# Nanobody mutations against a bacterial cupin domain-containing protein

The target is a bacterial cupin domain-containing protein: MPEPHAHATRWTLDATLASLPLPATAKWPDGVFDIEVFARSGTSLELFAPRGEDRQTPHAQDEFYIVVAGEAELHVREADGSMRVLPARPGDALFVAAGVEHRFHAISGDFAAWVVFFPRESA

The starting nanobody, numbered sequentially along its chain: QVQLQESGGGLVQPGGSLRLSCAASGTSFFLGSMGWYRQAPGKERELVASITGHVGDYYAESVEGRFTISRDNVKNTLYLQMNSLKPEDTAMYYCRDFFHGSWGQGTQVTVSS

Modelled complex:
Amino acid sequence: MPEPHAHATRWTLDATLASLPLPATAKWPDGVFDIEVFARSGTSLELFAPRGEDRQTPHAQDEFYIVVAGEAELHVREADGSMRVLPARPGDALFVAAGVEHRFHAISGDFAAWVVFFPRESA
Amino acid sequence: QVQLQESGGGLVQPGGSLRLSCAASGTSFFLGSMGWYRQAPGKERELVASITGHVGDYYAESVEGRFTISRDNVKNTLYLQMNSLKPEDTAMYYCRDFFHGSWGQGTQVTVSS
Repeated sequence: MPEPHAHATRWTLDATLASLPLPATAKWPDGVFDIEVFARSGTSLELFAPRGEDRQTPHAQDEFYIVVAGEAELHVREADGSMRVLPARPGDALFVAAGVEHRFHAISGDFAAWVVFFPRESA
Repeated sequence: QVQLQESGGGLVQPGGSLRLSCAASGTSFFLGSMGWYRQAPGKERELVASITGHVGDYYAESVEGRFTISRDNVKNTLYLQMNSLKPEDTAMYYCRDFFHGSWGQGTQVTVSS
């Protein structure tokens, strides 16, 4: 059984960026600019630092993006089918509900955001 | 410092199944993005499966449909379920924690009659 020292820990932006990209795949031929540092009981923390095109598809969980570097535009599909554009700048927090189509566009070369995924609210 | 220990390898007949485990220690919570690699005799180490967060799991073409990667966050353990094993799956299997860059010592899988 692992020794649990799980009362506090710290992930720095610099160390986490240095682990990117993860190995390339067919969908992400230039490497994967997304790393999960924590996952527990349906909640996860990732650093998302897309370079070039963001090809993500809707997720089953609610999510926060906390922008920590660079800039981008978050394009979000509204319920009526229209696209809404949310600026993403350092210090911003962005919420996207489970199942909502969204992608970052106009991504600066240094863009990075922490992403927290968590279970959607029970009906 | 993350320490990784693989287990679950062994000798199995073609068409058989094995489940590999990778127990992690020295971490506060849960290991994030991780992968399984393998190295057959005379070949280079290759990535066979990985968990890369919400971009989805990856599988090499040679194992897709037969292998399944998963995690148990309570036990801090990564798994590789290997079904329909073939002789070409014979290799030393290693787990890797991408954030820390750590490797396990490996567990041998041998598929032969």

All structures and binding effects here are model predictions, and experiments might show otherwise.

## Candidate 1: F98Y

Binder F98, in CDR3, rests against target loop residues L22 and P23. Applied to this binder, F98Y is predicted to benefit binding, and it becomes the baseline.

Y98 keeps the same partners, while binder L47 loses target P23 and binder F99 loses target I35. The ring likely suits this nonpolar patch, but the contacts do not explain why the hydroxyl helps.

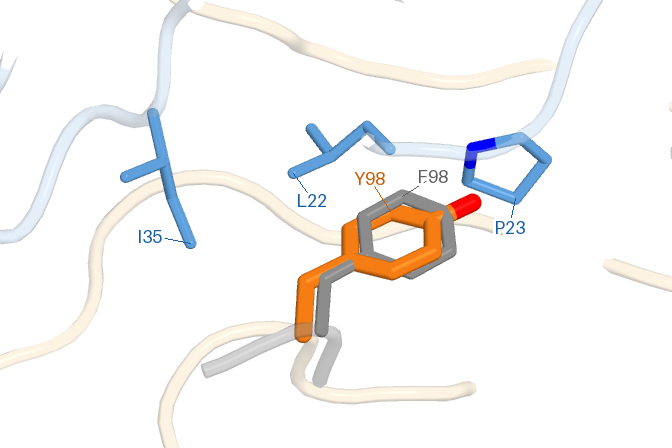
F98Y beside target L22, P23 and I35, with the old side chain gray, the new one orange and target residues blue. Only one of the repeated predictions is pictured each time, with dashes for its possible hydrogen bonds; only those that persist from model to model count as bonds in the text.

## Candidate 2: S33A

Binder S33, in CDR1, hydrogen-bonds to the backbone of target E36 through both its backbone and its hydroxyl. Relative to the baseline, S33A makes the nanobody a poorer predicted binder and is dropped.

A33 keeps the backbone pairing and touches target I35. Losing the hydroxyl's bond probably outweighs this contact and the new backbone hydrogen bonds that appear in CDR2.

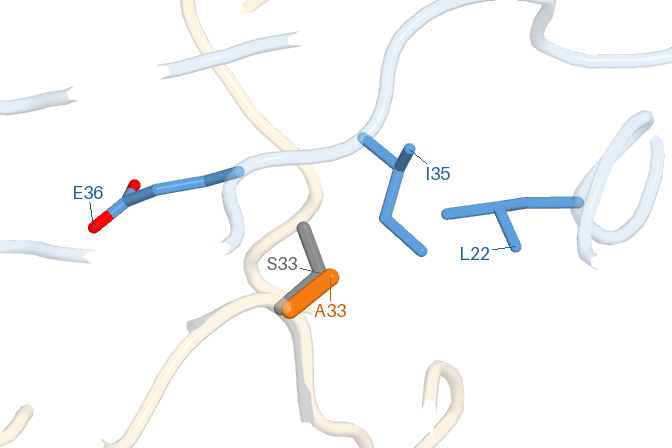
S33A with target L22, I35 and E36.

## Candidate 3: G32V

Binder G32, in CDR1, only grazes target strand residues E36, V37 and F38. Predicted binding verdict for G32V: worsened, so glycine stays.

V32 presses against those residues and target A39, but binder S33 loses its backbone pairing with target E36. The branched side chain may push the loop out of alignment with the strand.

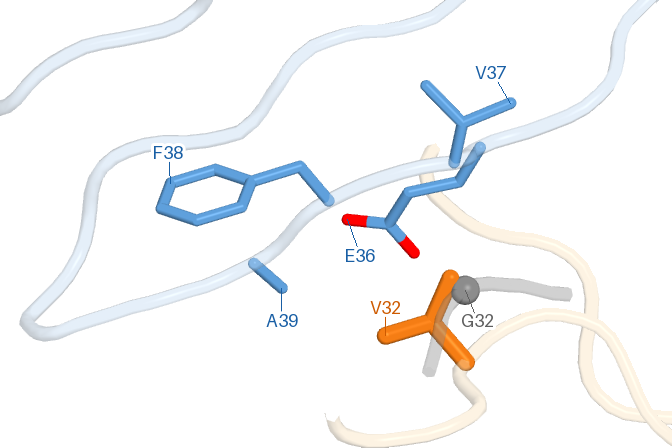
G32V with target E36, V37, F38 and A39.

## Candidate 4: Y98E

Binder Y98 lays its ring against target L22 and P23. Y98E is predicted to be strongly detrimental to binding and is discarded.

E98 reaches target L22 but no longer P23. Glutamate likely covers the patch poorly, and it places a charge against side chains that cannot compensate for it.

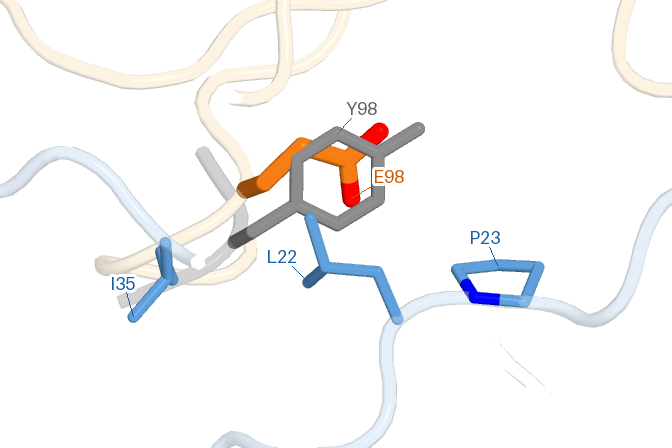
Y98E with target L22, P23 and I35.

## Candidate 5: G53Y+Y98F

Binder G53, in CDR2, lightly touches target E36 and E46, while binder Y98 covers target L22 and P23. Relative to the baseline, G53Y+Y98F makes a much poorer predicted binder, and neither mutation is kept.

Y53 lies against target S44, Q61 and F117, with a backbone hydrogen bond to target E46. F98 retains tyrosine's partners. Bulk at position 53 may strain CDR2, but the pair also undoes the earlier gain at 98, so the cost cannot be assigned to one mutation.

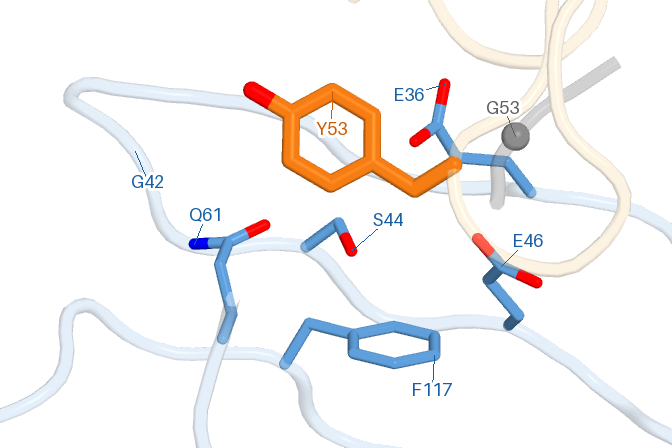
G53Y with target E36, S44, E46, Q61 and F117.

## Candidate 6: F30Y+G32T

In CDR1, binder F30 sits against target T9, W11 and F38, and binder G32 skims target E36 through F38. Predicted binding verdict for F30Y+G32T: worsened, leaving the baseline unchanged.

Y30 trades phenylalanine's partners for target H5, while T32 contacts target E36 and F38. Leaving the aromatic patch is a plausible cost, though this pair alone cannot show which mutation causes the shift.

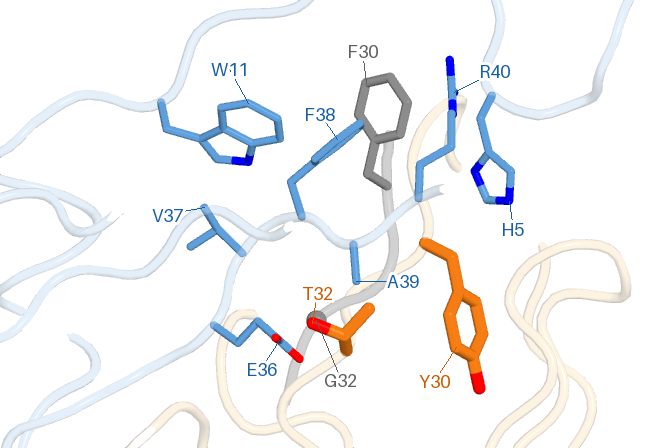
F30Y+G32T with target H5, W11, E36 and F38.

## Candidate 7: Y98A

Binder Y98 spans target L22 and P23. Applied to this binder, Y98A is predicted to be highly detrimental and is set aside.

The variant cannot be placed reliably on the target, so its contacts are unknown. A methyl group is probably too small to replace the ring's nonpolar surface.

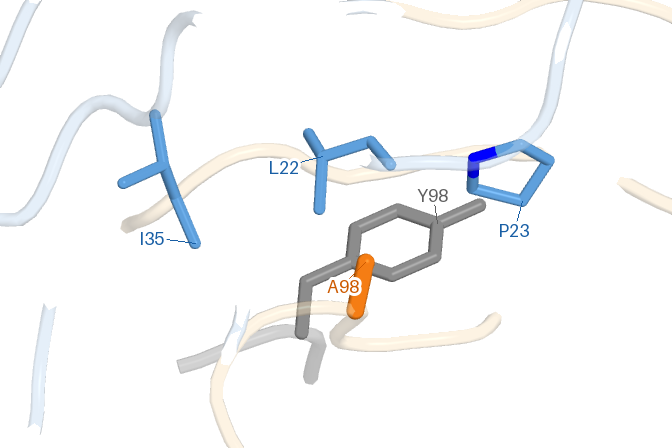
Y98A with target L22, P23 and I35.

## Candidate 8: Y98F+F99L

Binder Y98 meets target L22 and P23, and its CDR3 neighbor F99 nestles among target W11, A15, T16 and V37. Relative to the baseline, Y98F+F99L gives a roughly equivalent predicted binder and is not adopted.

F98 keeps the same partners. L99 holds target T16 and V37, loses W11 and A15, and gains I35, which binder S33 now also touches. Leucine seems a workable hydrophobic substitute, at least alongside F98.

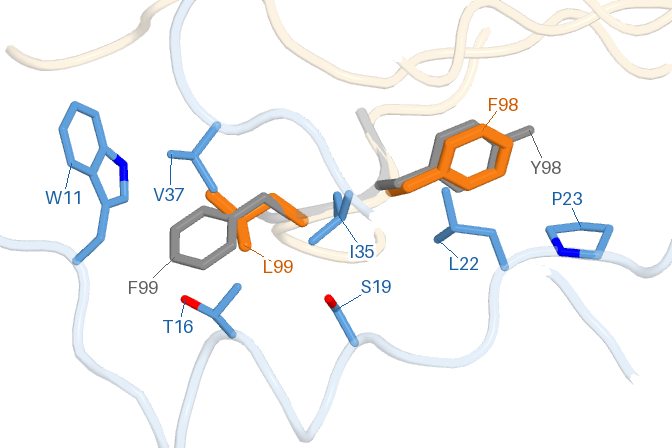
Y98F+F99L with target W11, T16, L22, P23, I35 and V37.

## Candidate 9: S33K+F99M

Binder S33 hydrogen-bonds to the target E36 backbone, and binder F99 contacts target W11, A15, T16 and V37. Predicted binding verdict for S33K+F99M: greatly worsened, and both are dropped.

No dependable arrangement of the complex emerges. Lysine may be too long to fit beside the target strand, but its effect cannot be separated from losing the ring at 99.

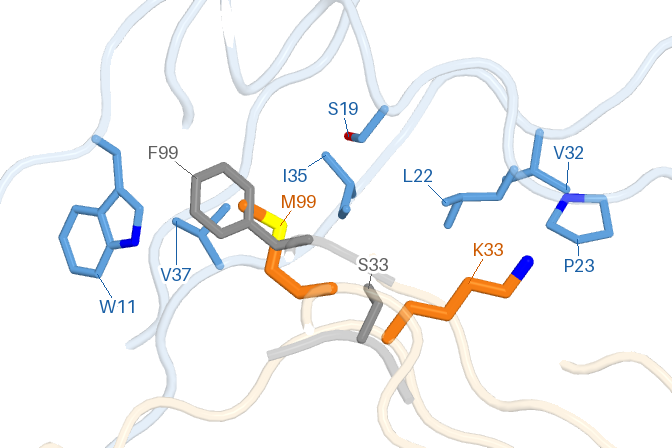
S33K+F99M with target W11, L22, I35 and V37.

## Candidate 10: F30Y

Binder F30, which contacts target T9, W11 and F38, now changes alone. F30Y is predicted to be neutral for binding, so the baseline keeps phenylalanine.

Y30 retains those partners, adds target H5 and hydrogen-bonds to the target A6 backbone. The new bond may only repay the cost of taking the hydroxyl out of water. This points to G32T, alone or in combination, as the problem in candidate 6.

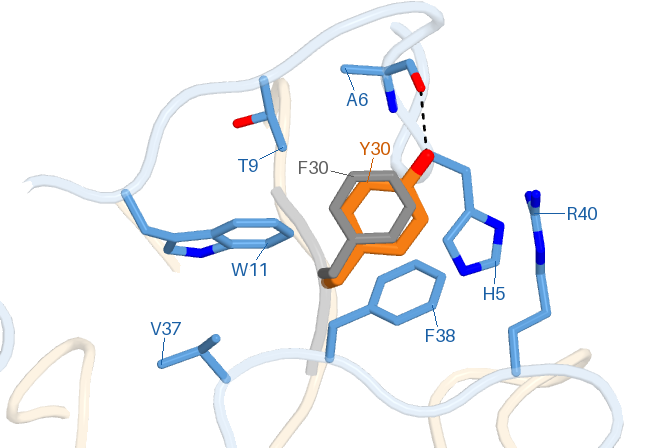
F30Y with target H5, A6, T9, W11 and F38.

## Candidate 11: G53A

Binder G53 makes only glancing contact with target E36 and E46. Relative to the baseline, G53A makes a poorer predicted binder and is not kept.

A53 touches target D34, I35 and E46, while binder framework residue N73 loses its hydrogen bond to the target A39 backbone. Even a methyl group may shift the binder here, or disfavor a loop shape that glycine allows.

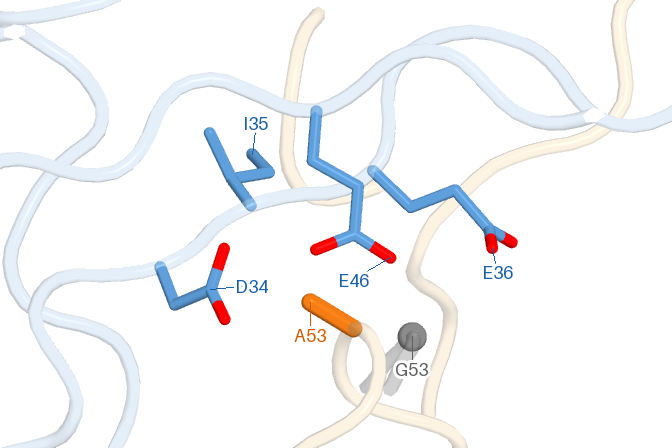
G53A with target D34, I35, E36 and E46.

## Candidate 12: L31I

Binder L31, in CDR1, brushes target V37, F38 and A39. Predicted binding verdict for L31I: steady, and leucine stays.

I31 forms a backbone-to-backbone hydrogen bond with target A39. Meanwhile, binder N73 loses its bond to that residue and binder F99 loses target A15, so the changes plausibly cancel.

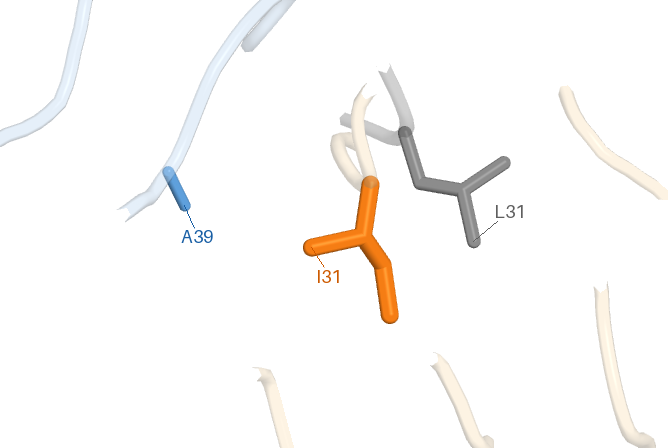
L31I with target A39.

## Candidate 13: G32M+S33H

Binder G32 lies lightly along target E36 through F38, and binder S33 bonds to the target E36 backbone. Applied together, G32M+S33H is predicted to be severely detrimental and is discarded.

The modelled complex is too uncertain for contacts to be read. Large side chains probably keep CDR1 from approaching the strand, although their separate effects are unknown.

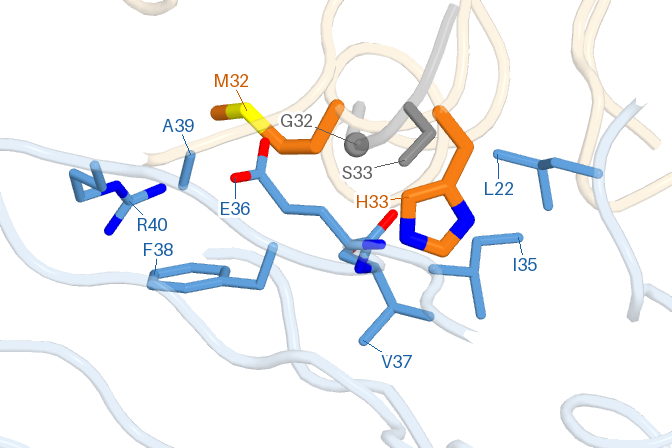
G32M+S33H laid onto the baseline's pose, with target L22 and I35 through R40.

## Candidate 14: G53S

Binder G53 sits just within reach of target E36 and E46. Relative to the baseline, G53S yields a poorer predicted binder, so glycine remains.

S53 hydrogen-bonds to target E36, S44 and E46, and binder F30 gains contact with target R40. These additions do not explain the decline. As with alanine, the site may need glycine's small size or backbone freedom more than extra contacts.

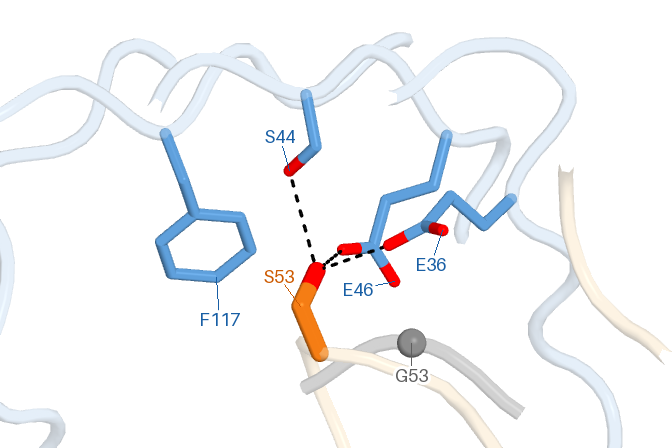
G53S with target E36, S44, E46 and F117.

## Candidate 15: Y98Q

Binder Y98 leans on target L22 and P23. Predicted binding verdict for Y98Q: greatly worsened, and tyrosine is retained.

Like glutamate, Q98 touches target L22 and loses P23. Because glutamine is uncharged, the missing ring is a likelier common cause than charge for the losses with glutamate, alanine and glutamine.

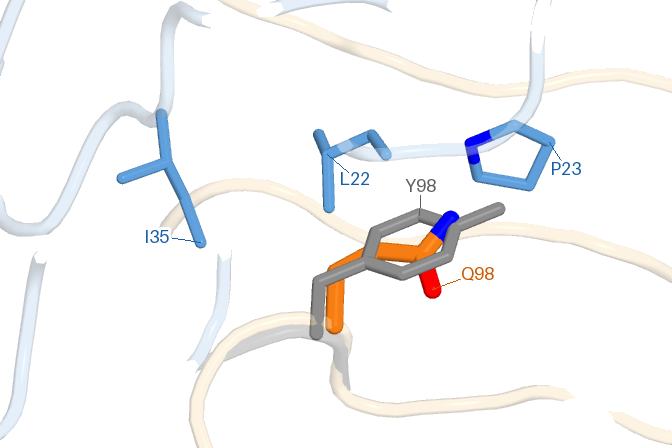
Y98Q with target L22, P23 and I35.

## Candidate 16: S33K+Y58N

Binder S33 pairs with the target E36 backbone, and binder Y58, in CDR2, rests on target T25. S33K+Y58N is predicted to be very detrimental to binding and is dropped.

The binder again has no trustworthy placement. Sharing S33K with candidate 9 makes crowding by lysine a reasonable suspicion, but neither candidate isolates it, and losing the ring at 58 may contribute.

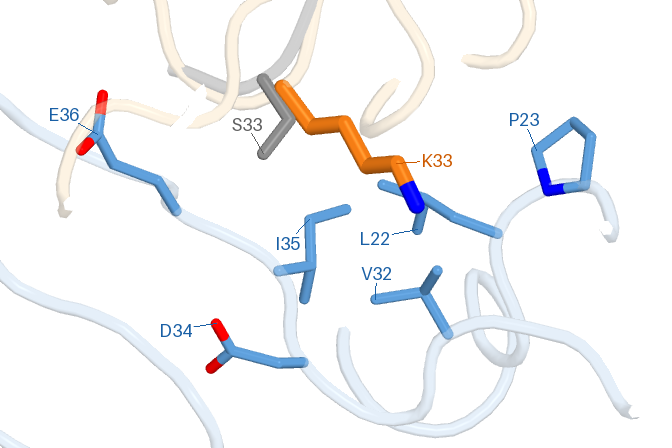
S33K laid onto the baseline's pose, with target L22, P23, D34, I35 and E36.

## Candidate 17: T52L+V55A

In CDR2, binder T52 contacts target L22, while binder V55 grazes target W28, V32 and D34. Relative to the baseline, T52L+V55A makes a better predicted binder, and both join F98Y in the new baseline.

L52 only skims target L22, T25, V32 and D34. A55 settles against target D34, and binder F99 regains target I35. The redistributed bulk may let the loops seat better, but neither mutation can be credited alone.

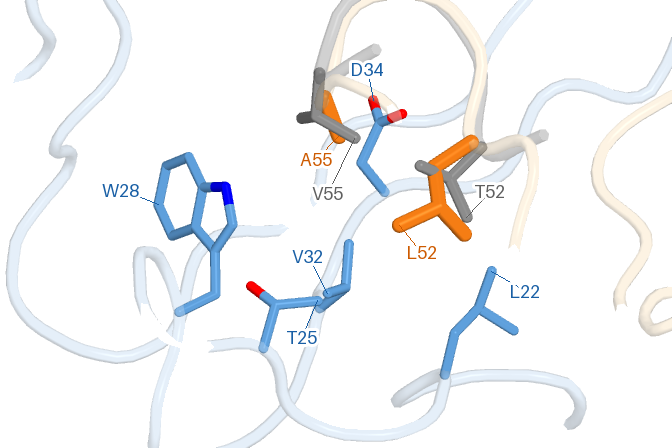
T52L+V55A with target L22, T25, W28, V32 and D34.

## Candidate 18: G53D

Binder G53 still makes faint contact with target E36 and E46. Predicted binding verdict for G53D: greatly worsened, so the baseline stands.

D53 touches target D34 and puts its negative charge near both that residue and target E46, while binder A55 loses its contact with D34. Repulsion likely adds to the cost of replacing glycine, which would explain a larger loss than with alanine or serine.

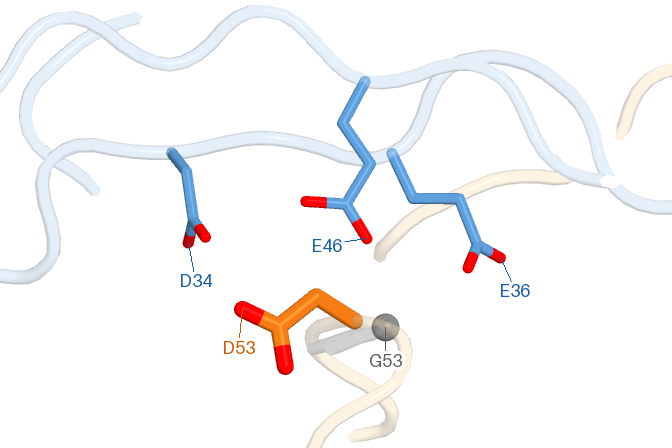
G53D with target D34, E36 and E46.

## Candidate 19: G101K

Binder G101, in CDR3, has no consistent contact with the target. Applied to this binder, G101K is predicted to be beneficial and is carried forward.

K101 only brushes target helix residues A18 and S19, and binder F99 loses target I35. These contacts do not explain the gain. A less flexible loop or long-range attraction to the target's acidic residues is possible, but no salt bridge from K101 appears.

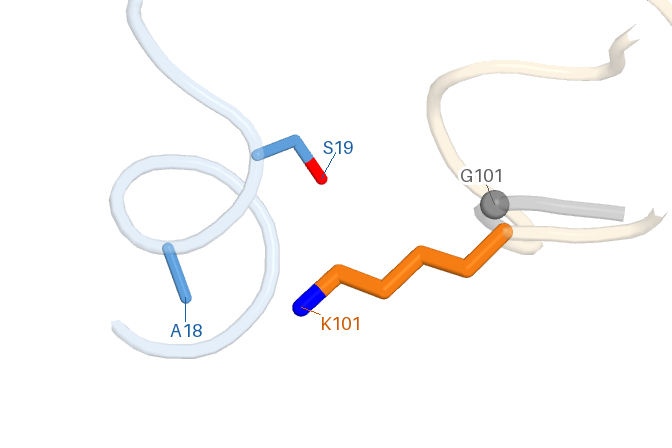
G101K with target A18 and S19.

## Final design: T52L+V55A+F98Y+G101K

Candidate 19 is the best design overall. It is predicted to bind far better than the starting nanobody, and its interface is modelled with confidence.

Final sequence: QVQLQESGGGLVQPGGSLRLSCAASGTSFFLGSMGWYRQAPGKERELVASILGHAGDYYAESVEGRFTISRDNVKNTLYLQMNSLKPEDTAMYYCRDYFHKSWGQGTQVTVSS

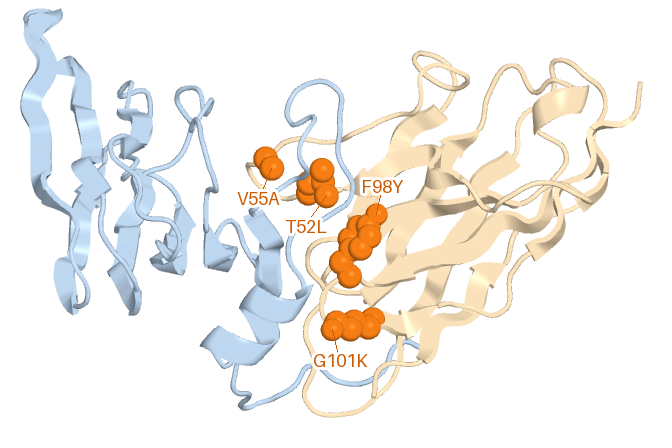
The whole final complex, with the target pale blue, the binder pale orange and side chains that differ from the start as orange spheres.

## What the predictions favor

The predictions favor large, mostly nonpolar side chains on the target's hydrophobic patches. The clearest preference is for an aromatic ring at binder position 98, ideally tyrosine, over target L22 and P23. Small or nonaromatic polar replacements are very costly. Binder F99 covers target W11, T16 and V37, with leucine tolerated alongside Y98F. At binder position 30, either phenylalanine or tyrosine suits target T9, W11 and F38.

Along the target's strands, the predictions favor small residues. Binder S33 bonds to the target E36 backbone through both backbone and hydroxyl, and every candidate that replaces binder G32 or G53 fares worse, even when contacts are added. Bulk at these positions is best avoided, as is negative charge at 53 near target D34 and E46.

Other contacts in the final model are never tested alone. Binder H54 hydrogen-bonds to target E46 and Q61 and lies against H59 and F117, while binder S28 bonds to target T9 and binder Y58 meets target T25. From the binder's framework, L47 touches target P23, R71 forms a salt bridge with target E36, and N73 bonds to the target A39 backbone.

Where contact is light, the predictions leave room for change, favoring leucine at binder position 52 together with alanine at 55, and lysine at 101.